Our target is the Drosophila Ras-related protein Rab-5C-like isoform X1: MVAPGYEVIILGNSSVGKSSLLSCYVNGKIPEESQPTVGVEFLVKTIAEPEINAKLKIWDTAGQKRFRDILRKNYTNFPGALLVYDIHNRDSYDAVQEWTLELTARKVIPRIVIALVGHQADVLEDRVVATEEAERFAKRNGLIFWETSSVTNLNVNRCFMDVAIGIRNARICSCFEALLHKKQSNWYL

We start from this 67-residue minibinder: MTREEIKAMSTYELQRTLNELLFKLLMMLESFLKNGPPSEEELQEFERIVVQIAAIAIELKERKAAQ

The two are predicted to dock like this:
């Protein structure tokens, strides 16, 4: 049994509930307390679904400063990223927009799969980022888009599964492109 | 698989089969890039996989549109 391993990064401002989202996905429940993760730079989750079989290695980064450190060390070769904002916090949305543009400008091959994640969707009051606004931004930039909630477990699994599917599809597409550009002297296709 | 066989499969079975075929396709493509041109047998298998992927994907799309 060999599930392919995909490394993804998860980014978000400290206030967006990134830890609750990640814990909900990996452990199946929201952390009861704000226990810091010590000595662990990543979490692993195996996806064994009919649509995709994959092992995600999810790198948890803290805020914008850690993101710049990753870029400086060329960690943007990660095949996937989740960019998490709080739908009640405009600054968190502005931050993920900036990160999106920075990641897509690096022109990596295969193209990085990015999910734009509007978190805290169970709270209907005081929304400041409209769903349609984020959907339009995501469509314009070729992003996966989901609104999620750790409280109701809304779309959490689907979001990560779509990233894994996107990574597989991006690898397939890049392999086809590479084959089309190979010199024919070595091929009889 | 025939069209009749595909239509007889559950959506769950089609999704699983499609996933298995797509991973096999990826492994074959990576092998072609790394190890050079496919043999005639490898090319025939590649063609069979591509046709099956397309047939299953079309059926899944039709089922989604009917919902």

The site combines a helical stretch of the target, from R168 to K182, with a patch around P50, E51 and I52, flanked by P4 and W187. The binder lays its second helix across it. Binder residues Y12, Q15, R16 and N19 meet the P50 patch, while L22, L26, L29 and L33 follow the target helix. The binder's P37 and P38, in a loop, rest on target W187, and F46 reaches from the third helix to target F176.

Every structure and every change in binding described here is computed, not measured. Mutations are always in the binder, and each design is compared with the current lead, the best design so far.

## Design 1: positions 15, 23, 40 and 51

With Q15K+F23Q+E40P+V51A, predicted affinity increases. On the second helix, K15 keeps the glutamine's contacts with target P50 and E51, and its positive charge adds a salt bridge to E51. Q23 still lies against target P4 and now reaches R168 too. Positions 40 and 51, on the third helix, make no lasting contact before or after.

Elsewhere, binder L29 picks up target L179, and binder E30 loses its salt bridge to R171. The new charge pair is a plausible source of the gain, but we cannot credit any one mutation. All four carry forward into the current lead.

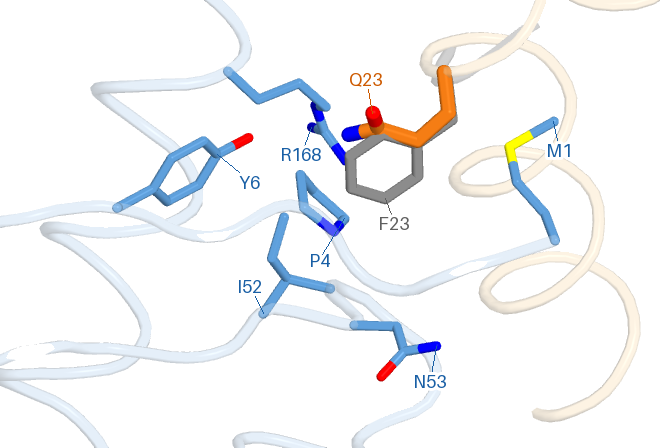
F23Q near target P4 and R168, with the old side chain in gray, the new one in orange and target residues in blue. Throughout, dashed lines are the polar contacts of just the one model drawn; only those that persist from model to model count as bonds in the text.

## Design 2: positions 16, 22, 23 and 33

R16E+L22I+Q23N+L33A comes out far behind in the prediction. The binder cannot be placed reliably, so we can only consider what it gives up. In the lead, R16 contacts target P50, L22 lies on R168 and I172, and Q23 meets P4 and R168. L33 nestles among target C175, A178, L179 and K182. Alanine could fill little of that space, though any of the mutations may contribute.

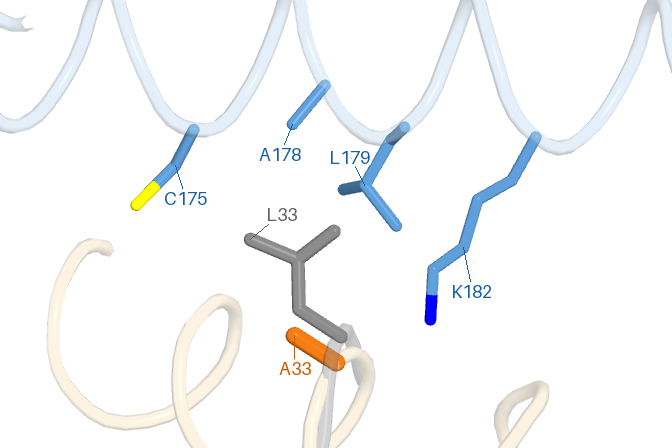
L33A beside target C175, A178, L179 and K182, with the variant overlaid on the earlier design's pose.

## Design 3: positions 16, 22, 29 and 30

The calculation strongly disfavors R16E+L22T+L29Y+E30W, and again offers no trustworthy pose. Threonine is shorter and more polar than the leucine that covered target I172. Tyrosine must fit where L29 met target C175, F176 and L179, next to a tryptophan replacing a glutamate that only grazed C175. Lost packing and crowding are both possible, and we cannot separate them from the charge reversal at position 16.

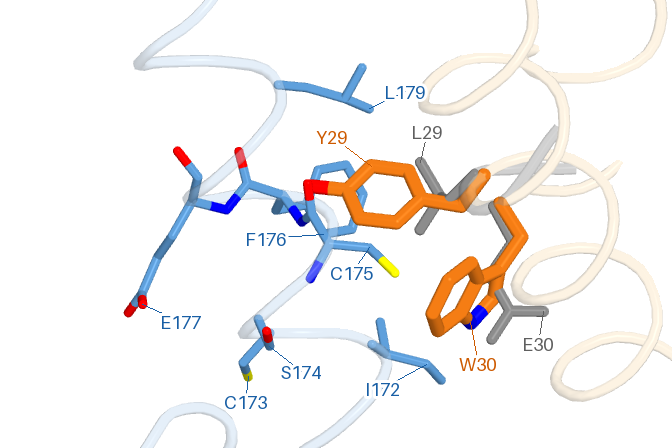
L29Y+E30W near target C175, F176 and L179, with the variant overlaid on the earlier design's pose.

## Design 4: positions 16, 19, 56 and 61

R16A+N19D+I56V+K61E leaves predicted affinity essentially unchanged. D19 stays against target E51 and I52, turns the asparagine's hydrogen bond with R168 into a salt bridge, and adds a hydrogen bond to the backbone of N53. Meanwhile, A16 loses the backbone hydrogen bond to target P50 and hardly reaches that residue. Positions 56 and 61 remain outside the interface. Gains and losses may cancel, or each may matter little. We keep the current lead.

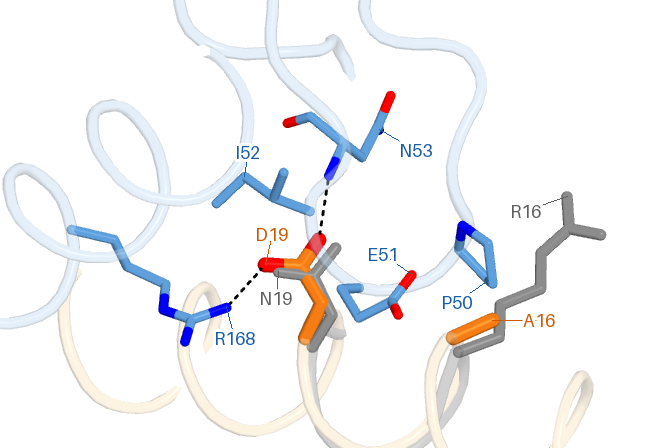
N19D+R16A beside target P50, E51, I52, N53 and R168.

## Design 5: position 25

Predicted affinity decreases sharply with L25H. This second-helix leucine only brushes target I172 and F176. Histidine settles against I172, but binder L29 and F46 both lose their contact with F176. The likely lesson is that L25 supports a hydrophobic cluster, which a polar ring disturbs. A residue can matter greatly while making little direct contact.

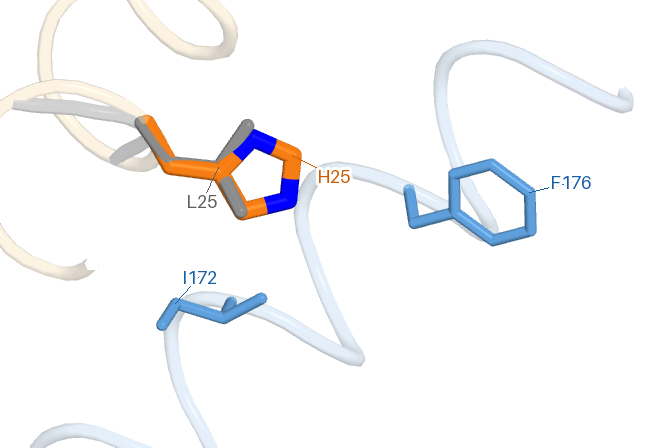
L25H beside target I172 and F176.

## Design 6: position 36

G36I comes out about level in the prediction. The glycine, in the binder's loop, skims target W187, whereas isoleucine finds no stable partner. Binder P37 also slips off W187, and L33 no longer packs against target K182. These contacts at the edge of the site seem to count for little, and the mutation is not kept.

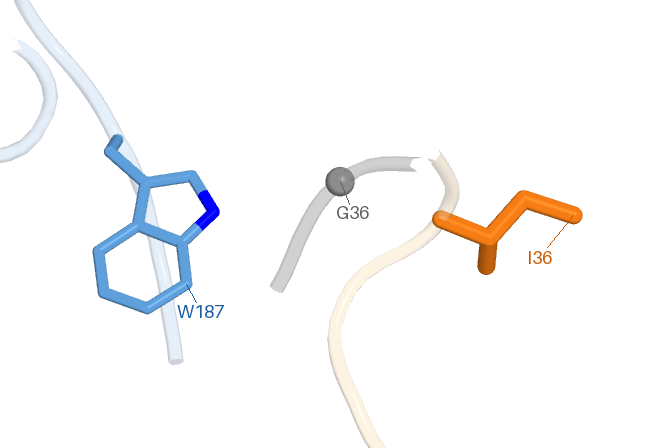
G36I near target W187.

## Design 7: positions 12, 16, 20 and 32

Y12F+R16W+E20Q+F32Y is disfavored by the calculation. Along the second helix, F12 and W16 both stay on target P50, but the backbone hydrogen bond from position 16 disappears. Q20 comes just within reach of target M1, and Y32 rests on L179 as the phenylalanine did. Binder Q23 also loses touch with target R168. Design 4 lost the same hydrogen bond at no net cost, so the contacts give no clear explanation.

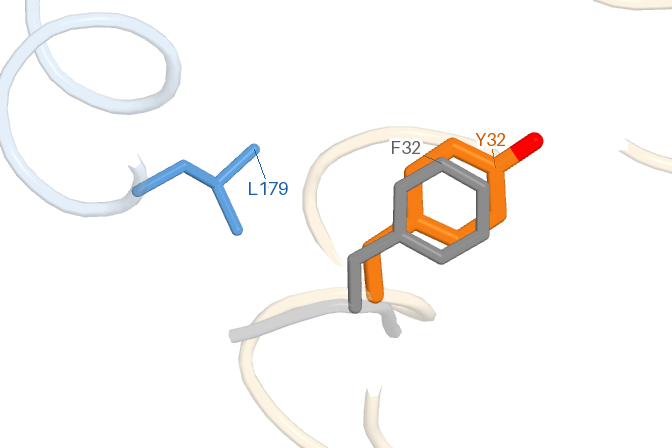
F32Y beside target L179.

## Design 8: positions 25, 26, 37 and 46

L25M+L26F+P37H+F46L falls far behind in the prediction. M25 makes fuller contact with target I172 and F176, and F26 adds C175 to the leucine's partners, R171 and I172. However, the smaller L46 no longer reaches target F176, H37 trades W187 for N186, and binder L33 stops packing against K182. Losing the aromatic contact with F176 echoes design 5 and may be the costly part, though it is not isolated here.

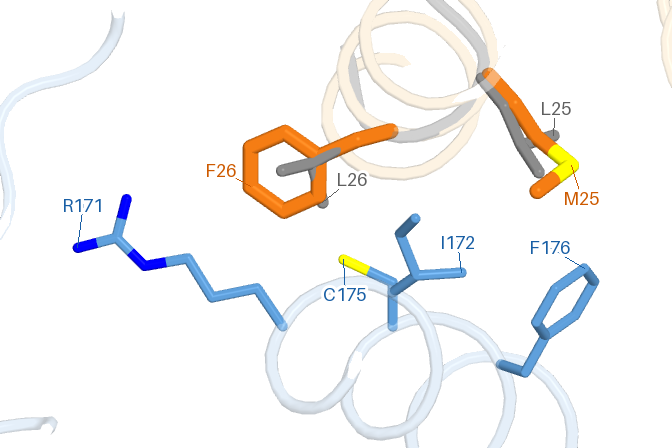
L26F+L25M against target R171, I172, C175 and F176.

## Design 9: position 32

With F32E, predicted affinity holds about steady. Glutamate still lies against target L179, presumably through its carbon chain, while binder P37 loses contact with W187. Since a charged side chain can replace an aromatic one, this position probably sits at the rim, where the charge can face water. The lead stays as it is.

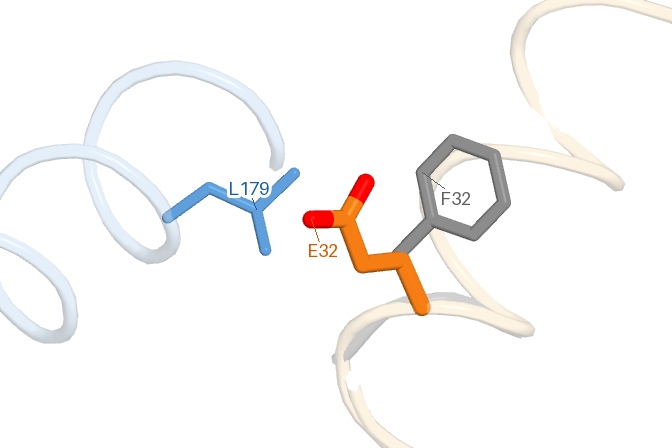
F32E beside target L179.

## Design 10: positions 20, 26, 30 and 33

E20D+L26M+E30Y+L33A is heavily disfavored by the calculation, which finds no dependable pose. In the lead, E20 has no steady partner and E30 only a slight one, whereas L26 covers target R171 and I172, and L33 fills the patch around C175 and L179. L33A also appeared in design 2, which raises suspicion without isolating it.

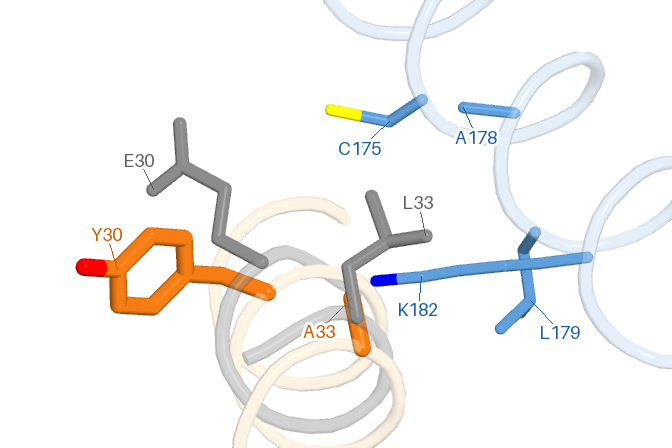
L33A+E30Y near target C175, A178, L179 and K182.

## Design 11: position 19

N19F brings a large decrease in predicted affinity. Phenylalanine keeps contact with target E51 and I52 and extends to N53, but it cannot make the asparagine's hydrogen bond to R168. Between these charged target residues, a small polar side chain apparently serves much better than a bulky nonpolar ring.

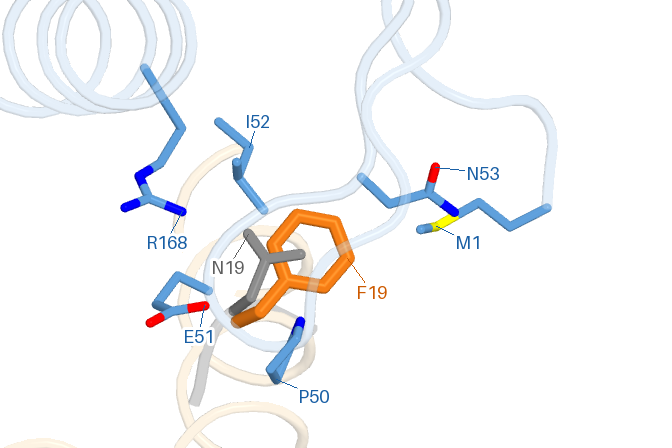
N19F among target E51, I52, N53 and R168.

## Design 12: positions 19, 26, 29 and 32

The prediction puts N19D+L26H+L29I+F32L far behind. D19 again bonds to target R168 and the N53 backbone. H26 keeps R171 and I172 and adds C175, I29 retains the leucine's partners, and L32 stays on L179. Binder L32 and N35 even gain backbone hydrogen bonds to target K182.

The contacts alone do not explain the loss. Because design 4 tolerated N19D, we might suspect a polar histidine against I172, or the poorer helix former isoleucine at position 29.

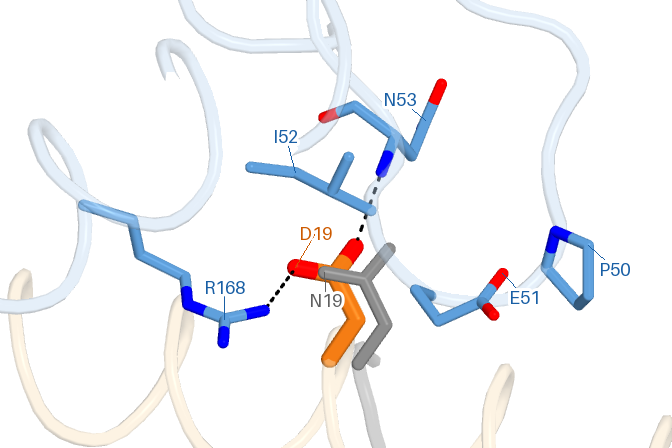
N19D beside target E51, I52, N53 and R168.

## Design 13: position 16

R16L makes no appreciable difference to predicted affinity. Leucine still rests on target P50, although the backbone hydrogen bond is gone. Neither that bond nor the arginine's charge appears essential, in keeping with design 4. The current lead retains R16.

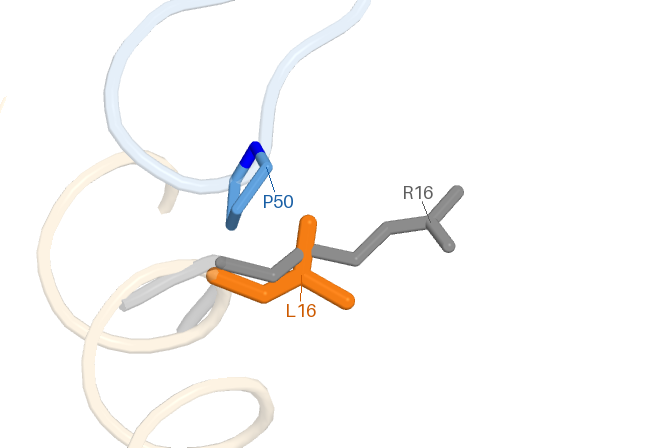
R16L beside target P50.

## Design 14: position 50

V50M comes out ahead in the prediction. The valine, on the binder's third helix, has no lasting contact with the target. The longer, flexible methionine reaches target F176, joining binder L29 and F46 around that ring. Better burial of this hydrophobic surface is the likely reason for the gain, and M50 becomes part of the current lead.

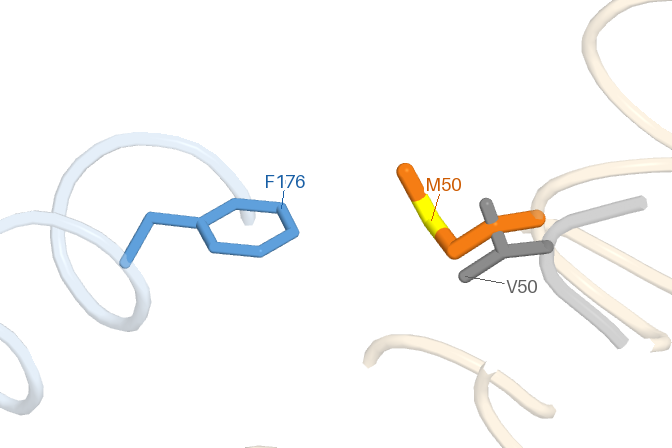
V50M beside target F176.

## Design 15: position 33

With L33Q, predicted affinity decreases steeply. Glutamine keeps the backbone hydrogen bond to target K182 and still touches C175 and L179, but loses the packing against A178 and K182. A polar amide probably suits this largely nonpolar patch poorly. That also fits the two designs containing L33A, since the position seems to need both size and hydrophobicity. We keep the leucine.

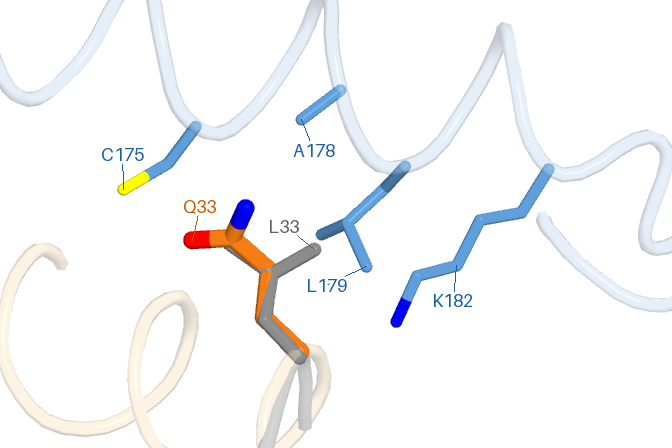
L33Q beside target C175, A178, L179 and K182.

## What this target wants

The best design overall is design 14, which carries Q15K+F23Q+E40P+V50M+V51A: MTREEIKAMSTYELKRTLNELLQKLLMMLESFLKNGPPSPEELQEFERIMAQIAAIAIELKERKAAQ

It comes out far ahead of the starting binder in the prediction, with a confidently modelled interface.

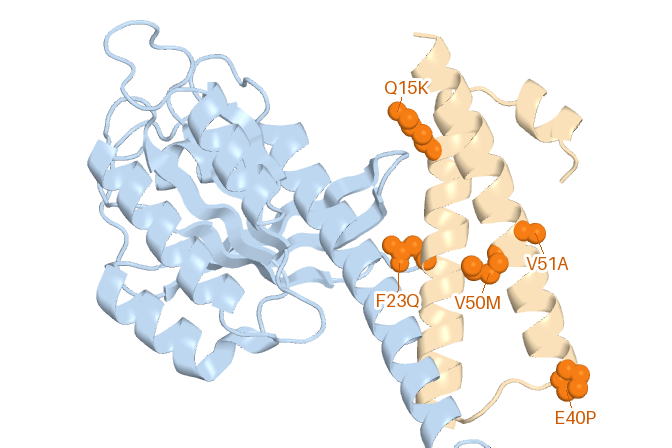
The whole final complex, with the target in pale blue, the binder in pale orange and the side chains that differ from the start as orange spheres.

The predictions favor a continuous hydrophobic face against target I172, C175, F176 and L179. Binder leucines 22, 25, 26, 29 and 33 supply it, with F46 and M50 closing around F176. The evidence is most direct for L25, L33 and M50, as the others changed only in groups.

At the other end, they favor a small polar residue at binder position 19 that can bond to target R168: asparagine, or apparently aspartate. K15 opposite target E51 and Q23 beside R168 belong to a favored combination, though their separate contributions are unknown. Binder positions 16, 32 and 36 each tolerate a very different side chain without predicted gain.

The calculations argue against polar residues at positions 25 and 33, a bulky nonpolar ring at 19, and changes that uncover target F176. They reward extra contact when it extends the hydrophobic cluster and leaves the existing packing intact.